Q: The target is a CarD-like protein from Eubacteriales: MRKEQVKAVFQINDTVMYGNTGVCRIVDIRPEKFSDRELVYYILQPVYSESETIYCPVDSDKIKIRKLLSLQEVHELIELMPDAQTEWIENDQLRKEKYTEILRNGDHRELVKLIKTLHIHREEKNREGKKFHLADEKISNEAEKILHGEFAHVLHIQPDEVVPFIMGQLNHPEVG

The starting minibinder is: SEAEDAGRSVNFSILVLRSPAGRLVLTLRAPDGETAPVERRGSNEDMLRELRAAARRLEVSPRRALELAREIIARVDAQ

Predicted complex (target, then binder):
Amino acid sequence: MRKEQVKAVFQINDTVMYGNTGVCRIVDIRPEKFSDRELVYYILQPVYSESETIYCPVDSDKIKIRKLLSLQEVHELIELMPDAQTEWIENDQLRKEKYTEILRNGDHRELVKLIKTLHIHREEKNREGKKFHLADEKISNEAEKILHGEFAHVLHIQPDEVVPFIMGQLNHPEVG
Amino acid sequence: SEAEDAGRSVNFSILVLRSPAGRLVLTLRAPDGETAPVERRGSNEDMLRELRAAARRLEVSPRRALELAREIIARVDAQ
């Protein structure tokens, strides 16, 4: 009878996205022999936070580790931003529920749409002299942190350079 | 297969942090995302006792949590 082996999908020195922490580097993969079985752990360090280390089991069905976008995929996402469809949800509770789900499980296109929708709505509120909801501001900040952290790493720039980079790319090719 | 582990999850994460005071914090994270931080305020044995209680509350295997925590503590203290 053959024992089922747990296989690591990622390798040491791979850079991955881990949950809401963001970009992490796999600094080690440890097979640990516990009393009645062997478990394999990823040891992760956030790229933007030197003080945190995460021991995450490889075989968890709740693993929130995914690979980063390629450079090409980042540029493709930037190119679609001007044409990304936005939809303002008027009901505050439904909007919060949808955005929370996108932050938890959404793909990059949903995240881009969310950020763009909130940016447009914020600008409209500013022009009207009205206040932007605090809950929407918090969601916008978290979404931007996730996207900008990933983009910054792929582009080899700092997170605070991501918005100027995007604006530079978009200001040249599109006909106004 | 021990009675302490009966029906409890072995699929958990431990986050290794420092408190603002610089003390070691081990945060146990259950598969459903629930967390329980444990700060080392005194001895390692006191910390491990608190971690065992946290594992029970989170329905995580206390044996496995303590085995991993001991290894982490040894590694951190060797730095």
């Amino acid at each position: 009878m053959r024992k089922e082996q747990v296989k690591a999908v990622f390798q040491i020195n791979d850079t991955v996205m881990y949950g809401n922490t963001g970009v992490c580097r796999i600094v080690d993969i440890r097979p640990e022999k516990f009393s009645d079985r062997e478990l394999v752990y990823y040891i992760l360090q956030p790229v933007y936070s030197e003080s945190e280390t995460i021991y995450c089991p490889v075989d968890s069905d709740k693993i929130k580790i995914r690979k980063l976008l390629s450079l090409q995929e980042v540029h493709e996402l930037i190119e679609l931003m001007p044409d990304a469809q936005t939809e303002w949800i008027e009901n505050d509770q439904l909007r919060k529920e949808k955005y929370t789900e996108i932050l938890r499980n959404g793909d990059h296109r949903e995240l881009v749409k969310l950020i763009k929708t909130l940016h447009i709505h914020r600008e409209e509120k500013n022009r009207e002299g009205k206040k932007f909801h605090l809950a929407d501001e918090k969601i916008s900040n978290e979404a931007e942190k996730i996207l900008h952290g990933e983009f910054a790493h792929v582009l080899h720039i700092q997170p605070d350079e991501v918005v100027p980079f995007i604006m530079g790319q978009l200001n040249h090719p599109e006909v106004g | 297969s021990e009675a302490e582990d009966a029906g409890r999850s072995v699929n958990f994460s431990i986050l290794v942090l420092r408190s603002p005071a610089g003390r070691l914090v081990l945060t146990l994270r259950a598969p459903d995302g629930e967390t329980a931080p444990v700060e080392r305020r005194g001895s390692n044995e006191d910390m491990l006792r608190e971690l065992r209680a946290a594992a029970r509350r989170l329905e995580v295997s206390p044996r496995r949590a303590l085995e991993l925590a001991r290894e982490i503590i040894a590694r951190v203290d060797a730095q």

A: All structures and effects here are computed predictions, judged at the interface, rather than measurements.

Q: What does L68F+R75M do?

A: Its predicted effect is negative. In the binder's second helix, Leu68 rests against target Tyr41 and Tyr55, while Arg75 sits near the like-charged target Arg30. The mutant cannot be placed reliably, so the cause is unclear.

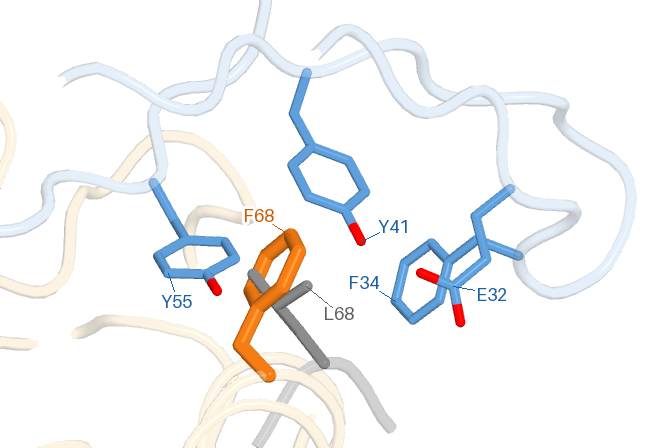
L68F is shown near target Glu32, Phe34, Tyr41 and Tyr55, with the old side chain gray, the new one orange and target residues blue. Here and below, any dashes link polar atoms that lie close in one sampled model; some don't hold up in repeat predictions, and the text doesn't count them.

Q: And I72M, also on the starting design?

A: The effect is negative too. Binder Ile72 leans on target Tyr55, and a flexible methionine may fit that ring less well, though the mutant's placement is too uncertain to tell.

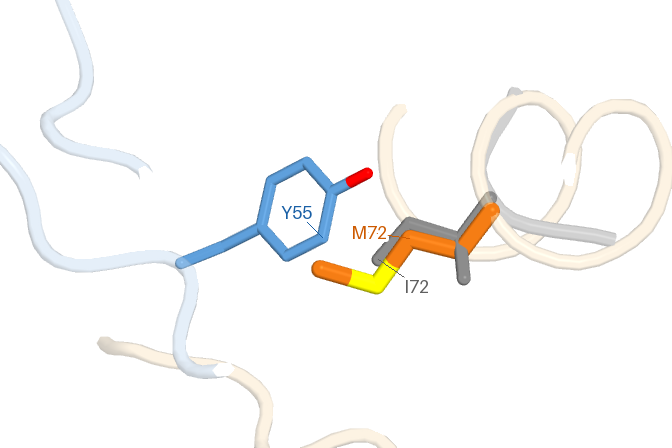
I72M is overlaid on the earlier pose beside target Tyr55.

Q: What about V10Y+L15R+L17R?

A: The predicted effect is strongly positive, making this the best design so far. On the binder's first strand, Leu15 only grazes the target, whereas Arg15 forms a salt bridge with target Glu52 and lies against Ile54. Binder Arg17 touches that glutamate, as Leu17 does, and Tyr10, in a loop, makes no consistent contact. Positive charge near an acid plausibly helps, but no single mutation can be credited.

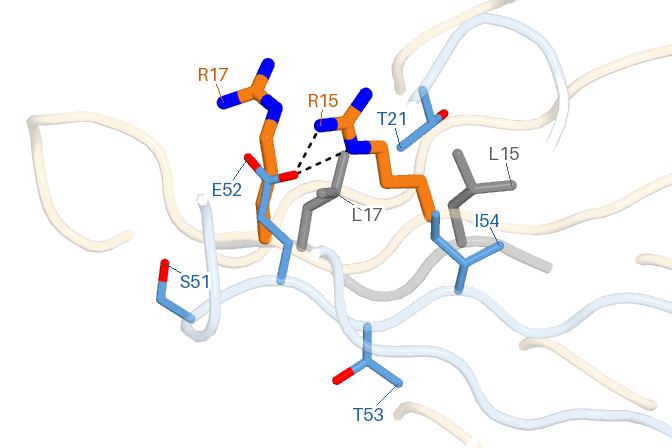
L15R and L17R appear with target Glu52, Thr53 and Ile54.

Q: Building on that, what does R15I change?

A: The effect is neutral, so Arg15 stays. Isoleucine gives up the salt bridge but still touches target Glu52 and Ile54, suggesting that packing can suffice here.

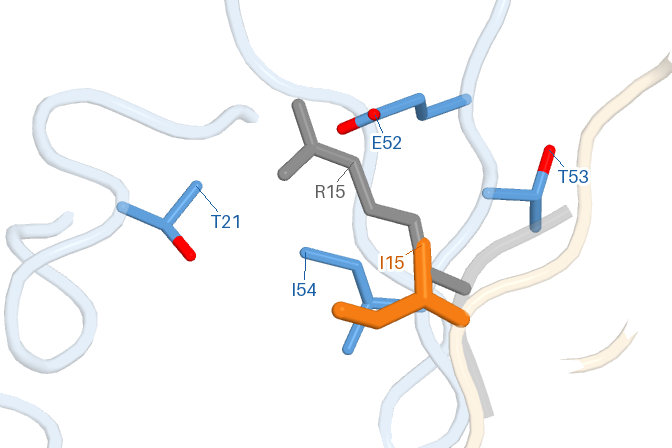
R15I is drawn beside target Glu52 and Ile54.

Q: How does R29Y+D32Y+R75Y fare?

A: It has a strongly negative effect. Before mutation, binder Arg29 hydrogen-bonds to target Asn20, binder Asp32 has a backbone bond to target Arg104, and binder Arg75 bonds to target Tyr55. Three bulky rings may be hard to accommodate, but there is no dependable model of the complex to show why.

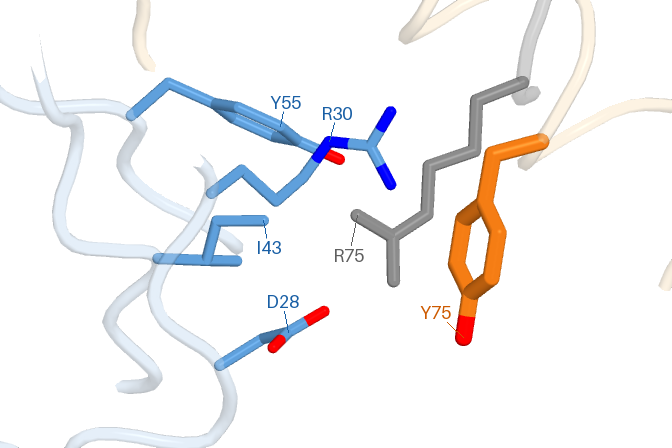
R75Y is shown with target Asp28, Arg30, Ile43 and Tyr55.

Q: And V16Q+E71S?

A: This comes out positive, and both mutations join the best design so far. On the binder's helix, Glu71 sits close to target Glu32, and serine replaces that likely repulsion with a hydrogen bond. On its strand, Gln16 keeps valine's backbone bond to target Thr53 but loses the contact with Tyr55. Charge relief is a reasonable explanation, although the mutations are not tested separately.

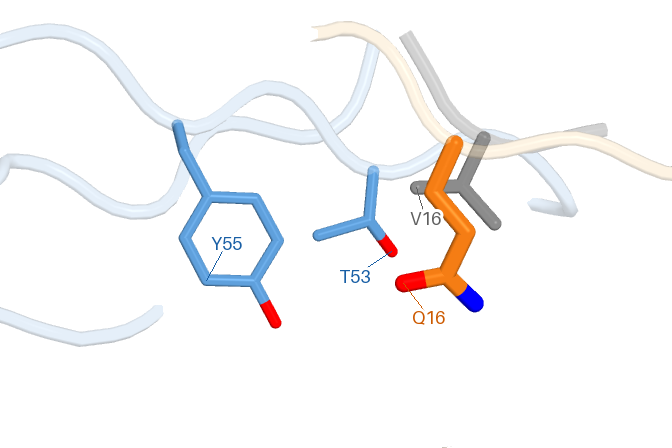
V16Q appears beside target Thr53 and Tyr55.

Q: What happens with D32S?

A: The prediction is essentially unchanged, and Asp32 remains. Either residue in this binder loop makes the backbone hydrogen bond to target Arg104, which may be why the swap matters little.

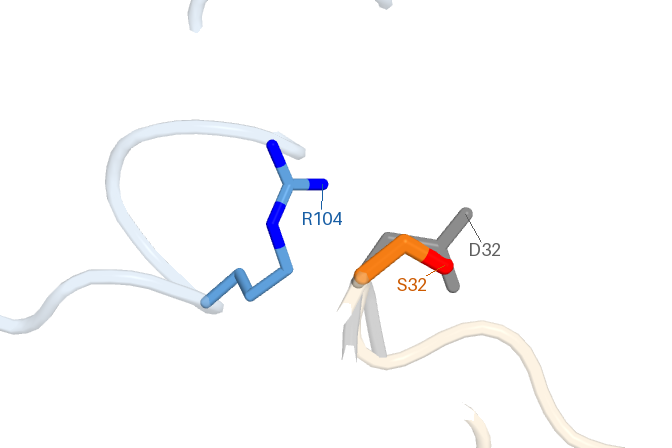
D32S is drawn with target Arg104.

Q: What about N11M+R64M+L68Q?

A: The predicted effect is negative. Binder Met11 trades a hydrogen bond to target Ser60 for packing around Pro57 and Ile63. Binder Met64 loses the salt bridge to target Asp36, and Gln68 keeps only target Tyr55 from leucine's cluster of aromatic neighbors. The binder also shifts, with its Phe12 replacing Ile14 as the backbone partner of target Tyr55. The new nonpolar contacts apparently fail to repay these losses.

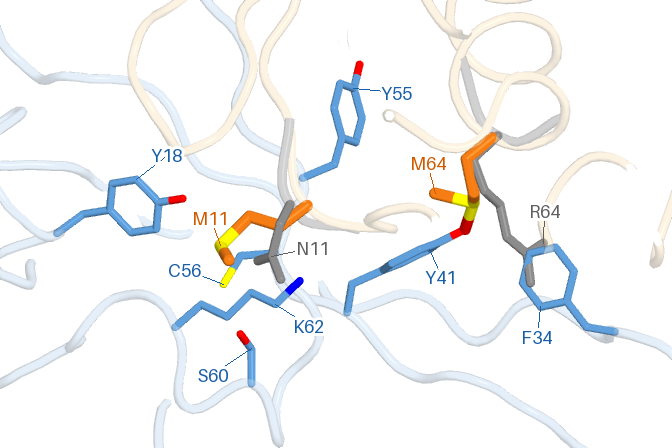
N11M and R64M are shown near target Phe34, Tyr41, Ser60 and Lys62, with the old binder overlaid on the new pose.

Q: And R15M+Q16P+R64H?

A: Here the effect is strongly negative. Binder positions 15 and 64 lose their salt bridges to target Glu52 and Asp36, though His64 still hydrogen-bonds to the latter. Binder Pro16 loses the backbone bond to target Thr53. Proline lacks an amide hydrogen and suits paired strands poorly, making it a likely but unproven culprit.

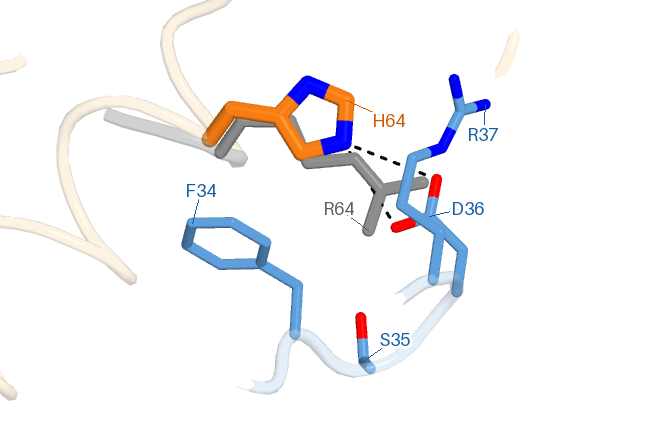
R64H appears with target Phe34, Ser35, Asp36 and Arg37.

Q: What does S13Y do?

A: This single mutation has a large negative effect. Ser13, on the binder's first strand, hydrogen-bonds to target Tyr18. Tyrosine drops that bond and lies against target Ile54 and Ile63, while binder Tyr10, Arg17 and Pro31 lose contacts. The site seems to suit a small polar group.

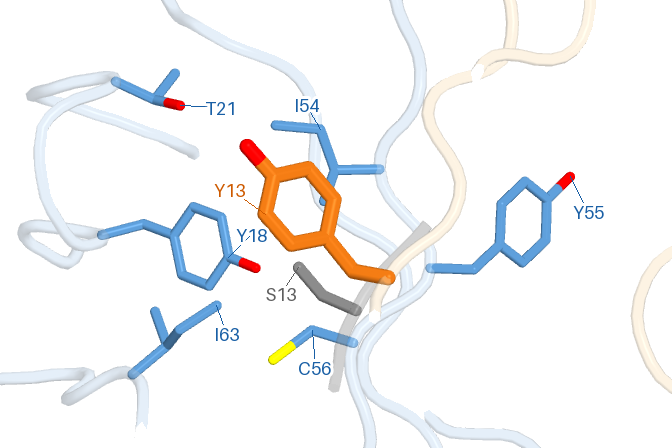
S13Y is drawn among target Tyr18, Ile54 and Ile63.

Q: How about S13K+I14Y+E67I?

A: The prediction is again strongly negative. The mutations remove the binder's Ser13 hydroxyl, enlarge the strand residue paired with target Tyr55, and replace a helix glutamate that touches target Phe34 and bonds to Ser35. With no trustworthy placement of the mutant, its new contacts are unknown.

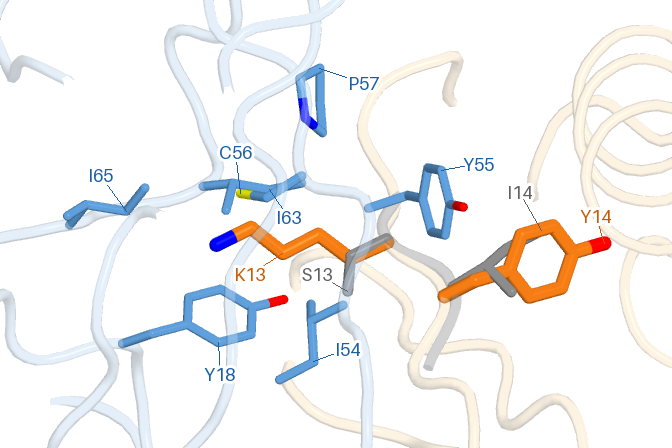
S13K and I14Y are overlaid on the earlier pose near target Tyr18, Ile54 and Tyr55.

Q: What does R75M do alone?

A: Its effect is negative. Although binder Arg75 is near target Arg30, it now forms a salt bridge with target Glu32 as well as the hydrogen bond to Tyr55. Methionine touches target Arg30 and Tyr55 but makes neither polar link, so those links appear to outweigh the repulsion.

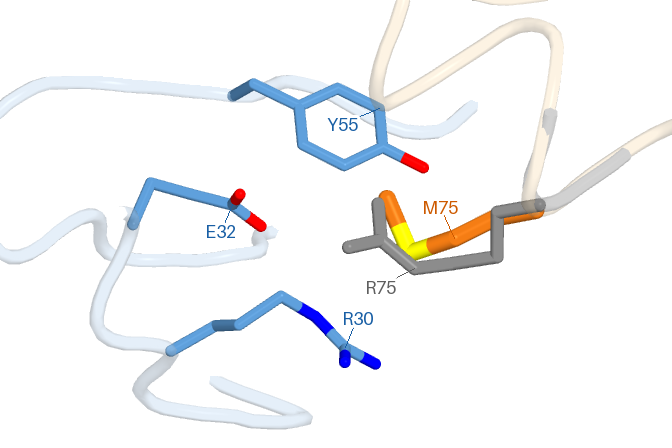
R75M is shown with target Arg30, Glu32 and Tyr55.

Q: And R64W?

A: It makes little predicted difference, so Arg64 is kept. Tryptophan gives up the salt bridge to target Asp36, but removes a like charge near Arg37 and spreads across both residues, plus target Phe34 and Leu39. Gains and losses may cancel.

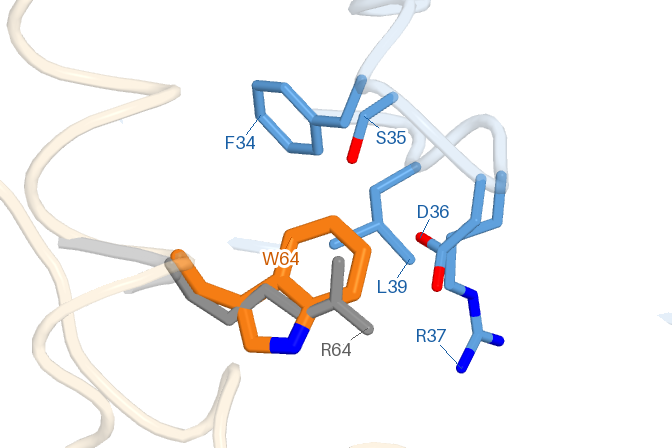
R64W appears beside target Phe34, Asp36, Arg37 and Leu39.

Q: What about R15M+R64G+R75M?

A: Together they have a negative effect. Salt bridges to target Glu52, Asp36 and Glu32 all disappear. The methionines retain packing, while the binder's Gly64 only brushes target Phe34. Since R75M is negative alone, the other two mutations need not be to blame.

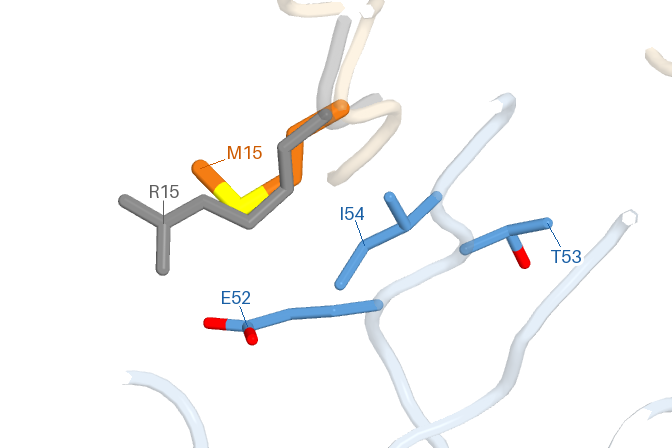
R15M is drawn with target Glu52, Thr53 and Ile54.

Q: How does I14L+R75D fare?

A: The predicted effect is strongly negative. Binder Leu14 preserves the backbone bond to target Tyr55. Binder Asp75 gains a salt bridge with target Arg30 but loses arginine's links to Glu32 and Tyr55. That may be a poor trade, and aspartate is also a weak helix former, though a cost from Leu14 cannot be excluded.

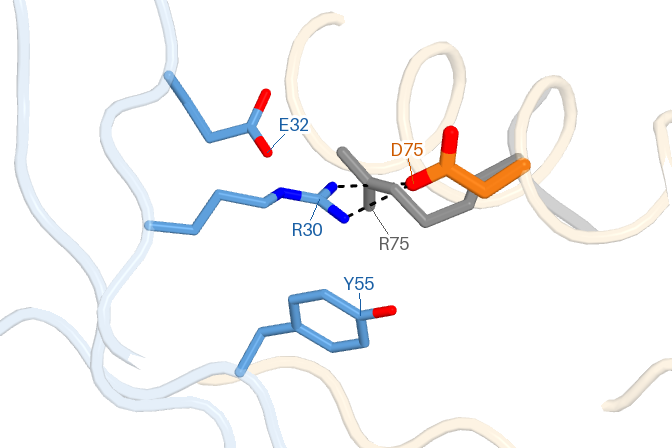
R75D is shown near target Arg30, Glu32 and Tyr55.

Q: And R29I?

A: The effect is positive, and the mutation is kept. On the binder's second strand, Arg29 touches target Tyr18 and hydrogen-bonds to Asn20, whereas isoleucine scarcely reaches Tyr18. The contacts do not explain the gain; isoleucine's preference for strands is one possibility.

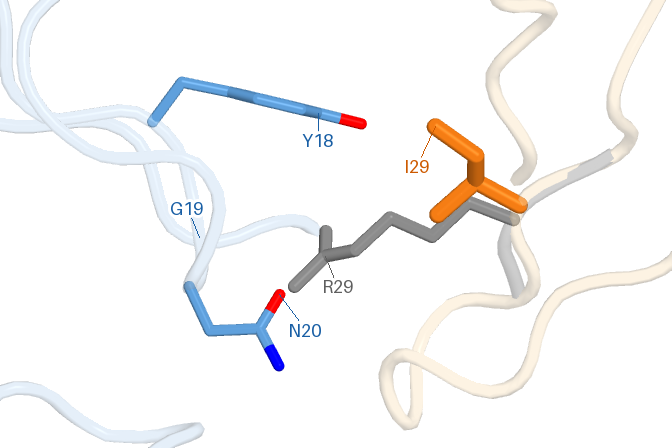
R29I appears beside target Tyr18, Gly19 and Asn20.

Q: Which design is best overall?

A: The one carrying V10Y+L15R+V16Q+L17R+R29I+E71S, whose predicted effect relative to the start is strongly positive: SEAEDAGRSYNFSIRQRRSPAGRLVLTLIAPDGETAPVERRGSNEDMLRELRAAARRLEVSPRRALELARSIIARVDAQ

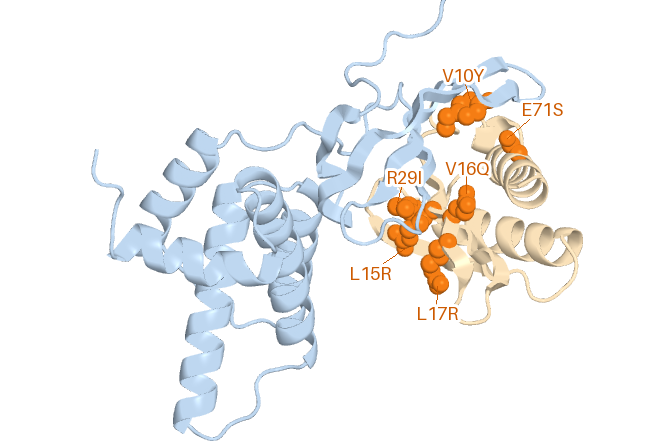
The final complex shows the target in pale blue, the binder in pale orange and side chains that differ from the start as orange spheres.

Q: What does this target want from a binder?

A: The predictions favor a binder strand whose backbone at positions 14 and 16 pairs with target Tyr55 and Thr53. Alongside, they favor a small hydrogen-bonding residue at 13 facing target Tyr18, and arginine or isoleucine at 15 against target Ile54. At binder position 29, isoleucine is preferred to arginine despite little contact.

On the binder's helix, the favored design keeps Leu68 among target Phe34, Tyr41 and Tyr55, and Ile72 against the last of these. Its Ser71 and Arg75 both engage target Glu32, while position 64 accepts arginine or tryptophan.

The predictions argue against bulk at binder position 13, methionine at 72 and giving up Arg75. Less certainly, because the evidence comes from combined mutations, they also disfavor proline in the pairing strand, replacing Leu68, and an acid at 71.